Nanobody design against a DUF2007 domain-containing protein

The binder covers a mostly helical surface of a DUF2007 domain-containing protein from the Parcubacteria group, where leucines, an isoleucine and a tyrosine lie among charged and polar side chains. All structures and outcomes described here are model predictions, and none comes from an experiment.

Target sequence, possibly a single domain of the protein: MSENNKDLVFLKNFATYNEAELEQDLLEKYCIKSVIQKGDIASIVDFVGHIGEANLLVTQKDYQKAKEILEIK

Starting nanobody (VHH): QVQLVESGGGLVQAGGSLRLSCAASGFTSPIIRTRWYRQAPGKEREWVAAINLDSGRLYYADSVKGRFTISRDNAKNTVYLQMNSLKPEDTAVYYCNVIAPTESGGLERYWGQGTQVTVSA

Predicted structure:
């Protein structure tokens, strides 16, 4: 059975969708599939601005490589 | 030896324009991405704009869309940030950041020293 339920894990939160798309493009160049989702907790509590947060997710299989590519601690 | 040289900063009145340059030299692999960041006094460094040099795709932070334009001159290996309709809030040190692949499959990242932009009311 390929791809058990898309075991997607959180990789990084970005202030804007545009920045998330920029990083998604880099991951795609290295053949890492990723998904951008709207940030749920920040959109609930952040009333001050128009800052929609975007979460970038990858499969668990690709998590460590994705962290290296994006220089995430 | 790899070098990044930012230039074009300065003092300008609100509503004015500046063009920043990020000139790259000494790279042995093709640069795949150039990004602009800025840091105002007392604040965290924030992303401003980027160009993916292999696809030509452009990305902008919401705060600068419609006012800033990123471009590249392939002959000079230089990326520009054209900043129009400048506001006092745009006052910051602007940095370029460059990403290039290595032979080992990793990535090299380089930062310039920054160029000061000051926008007076």
């Amino acid at each position: 059975m390929s791809e058990n339920n898309k075991d997607l894990v959180f990789l990084k939160n970005f202030a804007t969708y545009n920045e998330a798309e920029l990083e998604q493009d880099l991951l795609e160049k290295y053949c890492i599939k990723s998904v951008i989702q709207k940030g749920d907790i920040a959109s609930i509590v952040d009333f001050v601005g128009h800052i929609g947060e975007a979460n970038l997710l990858v499969t668990q299989k690709d998590y460590q490589k994705a962290k290296e590519i994006l220089e995430i601690k | 030896q790899v070098q990044l040289v930012e230039s074009g900063g300065g003092l300008v009145q609100a509503g004015g324009s500046l063009r920043l340059s990020c000139a790259a030299s000494g790279f042995t692999s093709p640069i795949i991405r150039t990004r602009w960041y800025r840091q105002a006094p007392g604040k965290e460094r924030e992303w401003v704009a980027a160009i993916n040099l292999d696809s030509g795709r452009l990305y902008y932070a919401d705060s600068v869309k419609g006012r800033f334009t990123i471009s590249r001159d392939n002959a000079k290996n230089t990326v520009y940030l054209q900043m129009n309709s400048l506001k006092p809030e745009d006052t910051a040190v602007y940095y370029c950041n460059v990403i290039a692949p290595t032979e080992s499959g990793g990535l090299e990242r380089y930062w310039g020293q920054g160029t000061q932009v000051t926008v007076s009311a």

Numbering is sequential along each chain and follows no antibody scheme. Residues belong to the binder unless marked as the target's. The starting design, which the calculation cannot place reliably on the target, is the first running best.

1. Swapping glutamate 108 to arginine in CDR3 leaves predicted affinity about the same. The charge reverses, but neither version has a dependable binding mode, so there are no contacts to compare. The swap is not kept.

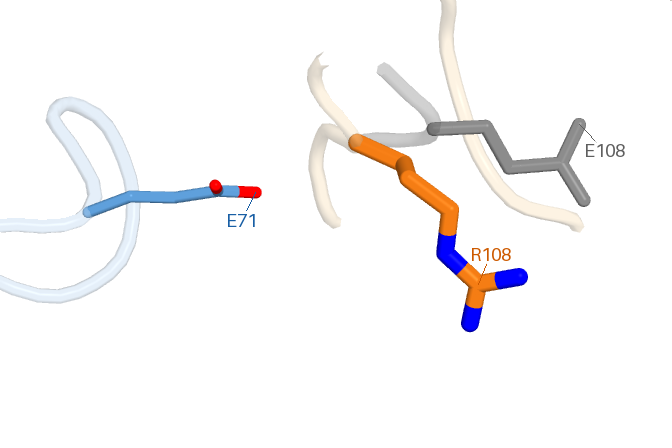
Glutamate 108 to arginine with target Glu71, showing the old side chain in gray, the new one in orange and the target in blue. Here and below, any dashes link polar atoms that lie close in one sampled model; only those that persist from model to model count as bonds in the text.

2. Arginine 35 to lysine in CDR1, tyrosine 59 to methionine in CDR2 and arginine 109 to lysine in CDR3 are together disfavored by the calculation. Both positive charges survive, while an aromatic ring and its hydroxyl go. The binder's placement is uncertain before and after, so contacts cannot explain the loss.

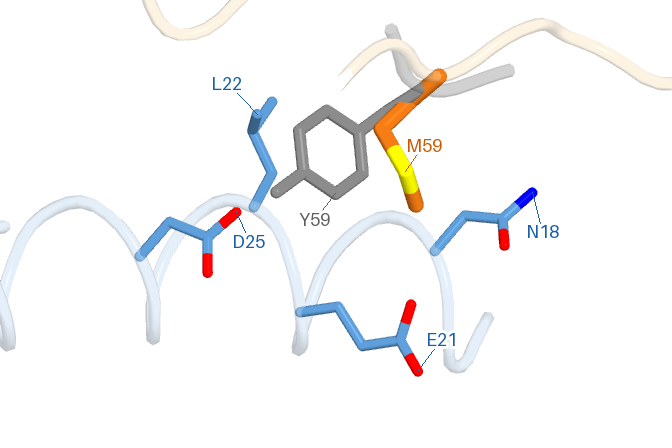
Tyrosine 59 to methionine, with target Asn18, Glu21, Leu22 and Asp25.

3. Asparagine 52 to aspartate in CDR2, with proline 101 to alanine in CDR3, gives a predicted gain. The binder now takes a defined position, in which Asp52 forms a salt bridge with target Lys29 and Ala101 makes no lasting contact. The new charge pair is a plausible cause, though removing proline may also help by freeing the loop. Both swaps enter the running best.

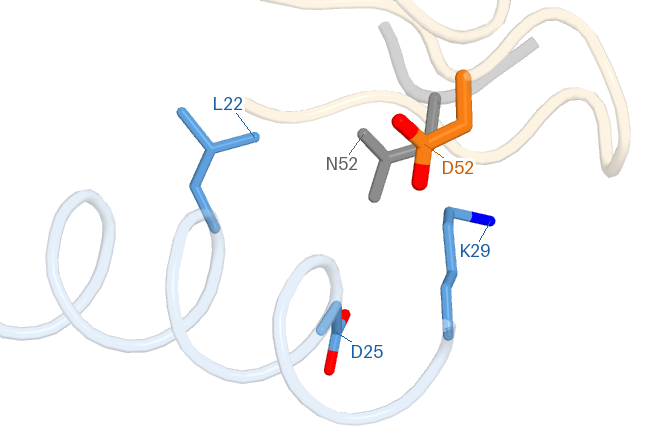
Asparagine 52 to aspartate, with target Leu22, Asp25 and Lys29.

4. With aspartate 52 to glutamate and tyrosine 59 to phenylalanine, both in CDR2, predicted affinity is lower. In the running best, Asp52 pairs with target Lys29, while Tyr59 lies against target Leu22 and Asp25 and hydrogen bonds to the latter. The variant has no reliable placement. The longer acid may fit poorly, the missing hydroxyl may matter, or both.

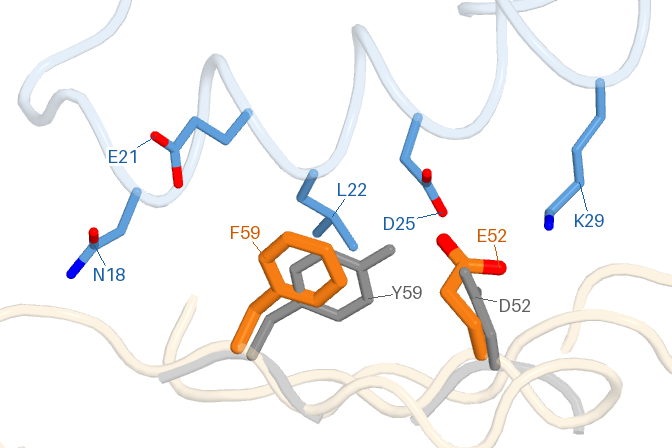
Tyrosine 59 to phenylalanine and aspartate 52 to glutamate, with target Leu22, Asp25 and Lys29.

5. Glycine 105 to isoleucine and arginine 109 to methionine, both in CDR3, bring a large predicted loss. Gly105 only grazes target Tyr30, but Arg109 hydrogen bonds to the backbone of target Ile69 and rests against target Glu71 in a salt bridge. After the swaps, the binding mode is unresolved. Methionine cannot supply those polar contacts, and isoleucine may restrict the loop.

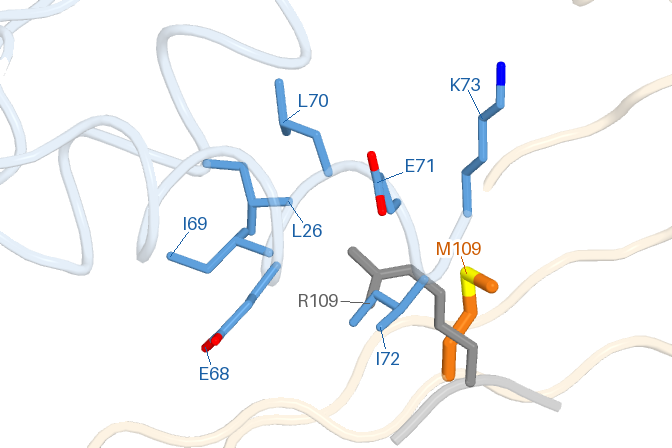
Arginine 109 to methionine, with target Leu26, Ile69, Leu70 and Glu71.

6. Arginine 109 to glutamine, alone, is disfavored by the calculation. Glutamine can hydrogen bond but has no charge to pair with target Glu71, and the binder loses its defined position. This suggests that the running best at this stage relies on the arginine's contacts.

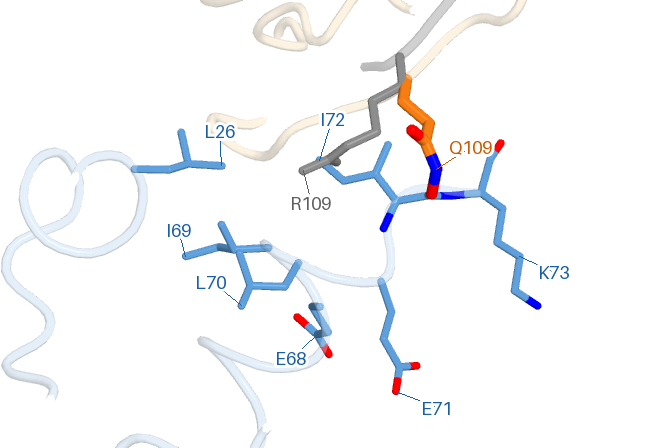
Arginine 109 to glutamine, with target Leu26, Ile69, Leu70 and Glu71.

7. After swapping arginine 57 to serine in CDR2, predicted affinity is much lower. Arg57 forms a salt bridge with target Asp25, for which serine has neither the charge nor the reach. The variant cannot be placed with confidence, so the bridge probably helps hold this version of the binder in position.

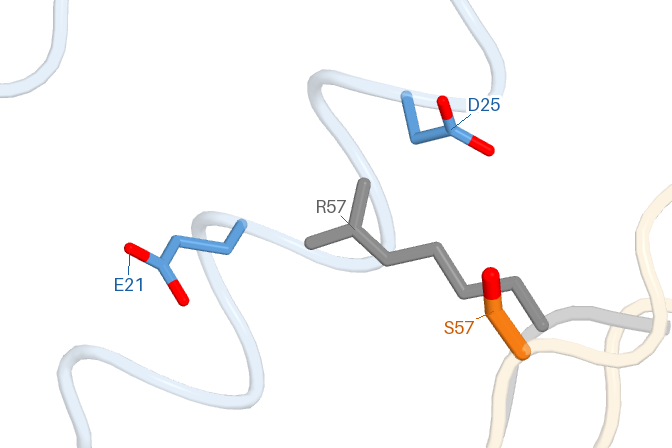
Arginine 57 to serine, with target Glu21 and Asp25.

8. Isoleucine 32 to valine in CDR1 and arginine 57 to valine in CDR2 are strongly disfavored by the calculation. The first shortens a side chain that leans on target Lys29, and the second again removes the partner of target Asp25. No clear binding mode remains. Given trial 7, losing Arg57 could be enough, and the effect of Val32 is unknown.

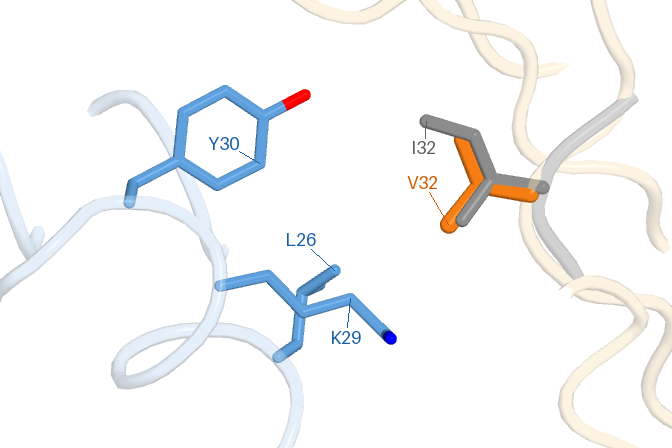
Isoleucine 32 to valine, with target Leu26, Lys29 and Tyr30.

9. Combining arginine 33 to valine in CDR1, aspartate 52 to asparagine in CDR2 and alanine 100 to glycine in CDR3 produces a large predicted loss. Beforehand, Arg33 lies against target Leu22 and hydrogen bonds to its backbone, Asp52 pairs with target Lys29, and Ala100 has no consistent contact. Afterward, the placement is uncertain. Undoing the charge pair from trial 3 is a likely contributor, but it is not isolated.

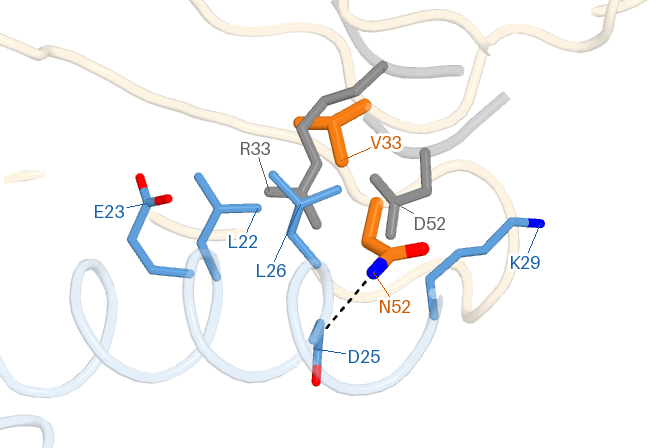
Arginine 33 to valine and aspartate 52 to asparagine, with target Leu22, Leu26 and Lys29.

10. For arginine 33 to serine in CDR1 with alanine 50 to phenylalanine in CDR2, predicted affinity is far lower. Both original residues touch target Leu22, and the variant finds no dependable position. Shrinking one side chain while enlarging the other may spoil the fit around that leucine.

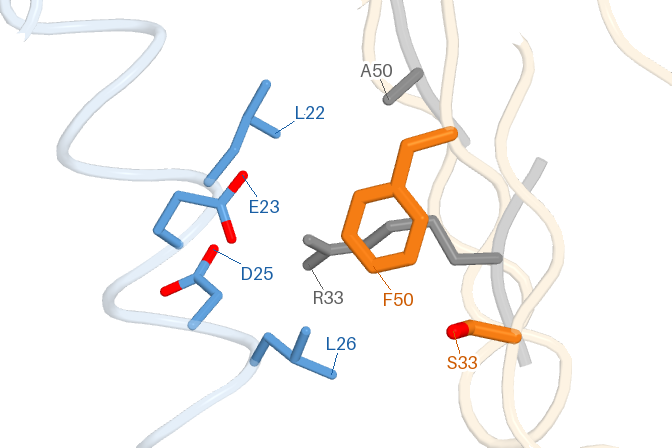
Arginine 33 to serine and alanine 50 to phenylalanine, with target Leu22, Glu23, Asp25 and Leu26.

11. Arginine 33 to asparagine, alone, gives a large predicted gain and joins the running best. Asn33 gives up the backbone hydrogen bond and only brushes target Leu22 and Leu26. Elsewhere, Ile32 now meets target Tyr30, Arg35 meets target Leu22, and Tyr59 shifts its packing from target Asp25 to target Glu21. The bridge from Arg57 to target Asp25 is lost. A bulky, charged arginine may have kept its neighbors from settling onto the leucine patch. Valine and serine are also smaller, but their companion swaps could have masked any benefit.

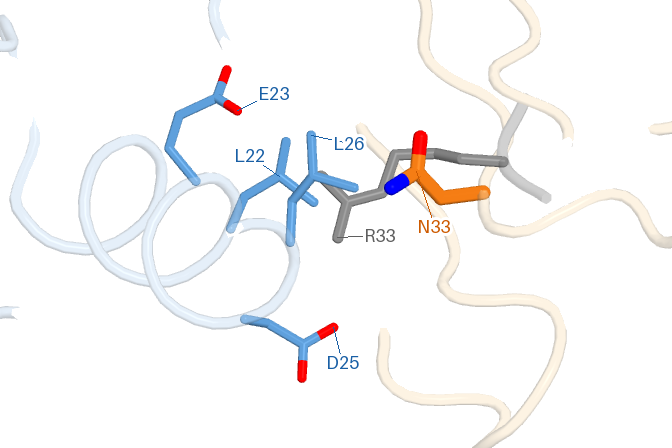
Arginine 33 to asparagine, with target Leu22, Glu23, Asp25 and Leu26.

12. Leucine 58 to threonine in CDR2, with leucine 107 to proline and glutamate 108 to arginine in CDR3, is favored by the calculation, and all three are carried forward. Where Leu107 touches target Leu26 and Tyr30, Pro107 sits against target Tyr30 and Ile69. Thr58 lightly contacts target Asn18, and Tyr59 gains packing there, while the Gly106 backbone loses a hydrogen bond to target Tyr30. Position 108 has no persistent contact either way. Proline may steady the loop on a nonpolar patch, but no single swap can be credited.

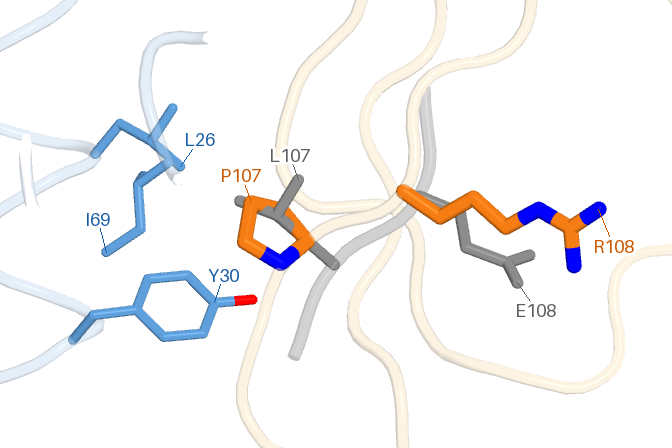
Leucine 107 to proline and glutamate 108 to arginine, with target Leu26, Tyr30 and Ile69.

13. Asparagine 33 to glutamate, alanine 50 to phenylalanine and tyrosine 59 to histidine amount to a predicted loss. Glu33 gains a salt bridge with target Lys29, as does Arg109 with target Glu23, and Phe50 still touches target Leu22. However, His59 keeps none of the tyrosine's contacts with target Asn18, Glu21, Leu22 and Asp25. Ile32 also leaves target Leu26, Arg57 loses its bridge to target Glu21, and the Tyr60 backbone loses its hydrogen bond to target Asn18. The new charge pairs apparently do not make up the difference.

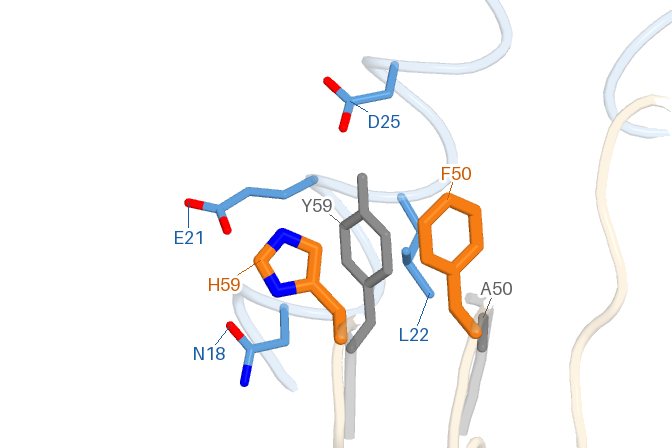
Tyrosine 59 to histidine and alanine 50 to phenylalanine, with target Asn18, Glu21, Leu22 and Asp25.

14. Arginine 109 to glutamine, made on the current running best, leaves predicted affinity essentially unchanged and is not kept. The salt bridge to target Glu71 and the hydrogen bond to target Ile69 go, but Gln109 still lies against target Glu71 and makes a backbone hydrogen bond with it. The contrast with trial 6 suggests that the rest of the interface now depends less on this charge.

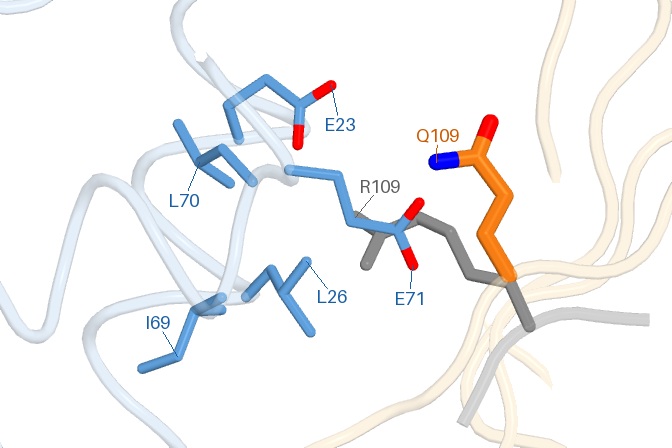
Arginine 109 to glutamine, with target Glu23, Ile69 and Glu71.

15. Glutamate 103 to serine with arginine 109 to glutamine, both in CDR3, is neither favored nor disfavored by the calculation. Neither residue at 103 holds a contact, and Gln109 retains only packing against target Glu71, in line with the tolerance seen in trial 14. The running best stands.

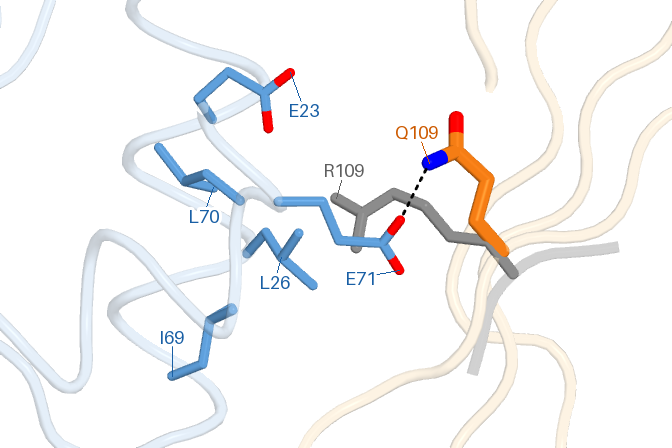
Arginine 109 to glutamine, with target Leu26, Ile69 and Glu71.

16. Three CDR2 swaps, aspartate 52 to tryptophan, aspartate 54 to glutamine and arginine 57 to asparagine, lower predicted affinity. Trp52 spreads over target Asp25, Leu26 and Lys29 but cannot form the salt bridge. Arg57, which by this stage bridges target Glu21 and Asp25, gives way to a residue with no stable contact, and position 54 loses a faint touch on target Lys29. Arg109 gains a bridge to target Glu23, but Ile32 leaves target Leu26 and Tyr59 leaves target Asn18. Added bulk seems a poor substitute for matched charges here.

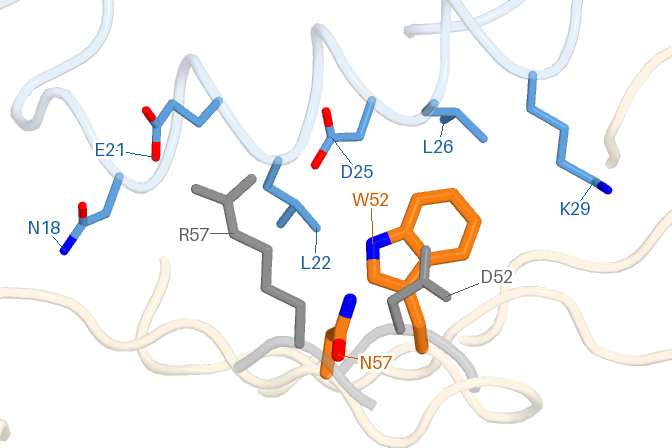
Aspartate 52 to tryptophan and arginine 57 to asparagine, with target Glu21, Asp25, Leu26 and Lys29.

17. Aspartate 54 to glycine in CDR2 makes no appreciable difference to predicted affinity and is not adopted. Asp54 only skims target Lys29, and glycine makes no lasting contact, so this acid appears to contribute little.

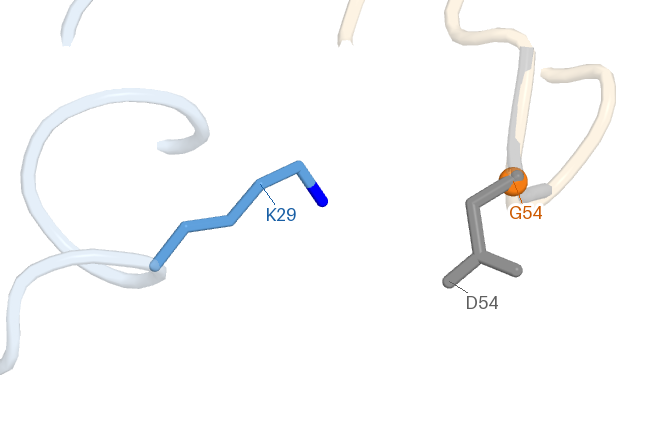
Aspartate 54 to glycine, with target Lys29.

The best design overall comes from trial 12 and carries Asn33, Asp52, Thr58, Ala101, Pro107 and Arg108. Its predicted affinity is much higher than that of the start, although its interface is modelled with only moderate confidence.

Final sequence: QVQLVESGGGLVQAGGSLRLSCAASGFTSPIINTRWYRQAPGKEREWVAAIDLDSGRTYYADSVKGRFTISRDNAKNTVYLQMNSLKPEDTAVYYCNVIAATESGGPRRYWGQGTQVTVSA

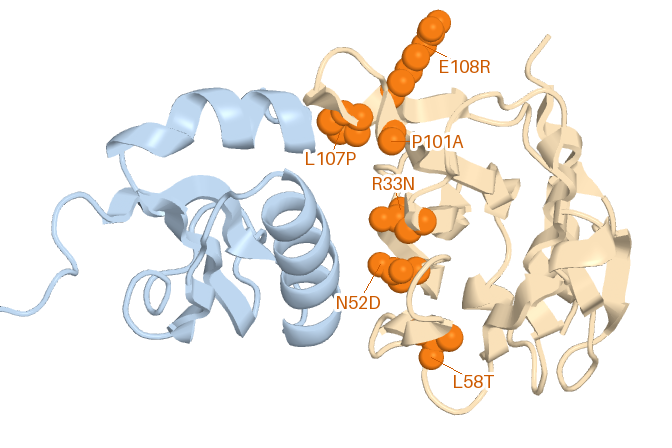
The final complex, with the target in pale blue, the binder in pale orange and side chains that differ from the start as orange spheres.

The predictions favor a binder that covers the target's nonpolar patch and matches the charges around it. Arg35, framework Trp47, Ala50 and Tyr59 surround target Leu22, Ile32 and Ile99 cover target Leu26, and Pro107 meets target Tyr30 and Ile69. Around these, a short acid at 52 pairs with target Lys29, Arg57 with target Glu21 and Asp25, and Arg35 with target Glu23. Arg109 pairs with target Glu71, though glutamine serves about as well in the final setting.

The clearest single preference is for compact, neutral asparagine over arginine at 33. The predictions argue against short, uncharged residues at 57. On the evidence of combined swaps only, they also disfavor replacing Asp52 or Tyr59 and putting phenylalanine at 50. Extra salt bridges or bulk are not favored where existing packing and charge pairs are lost in exchange.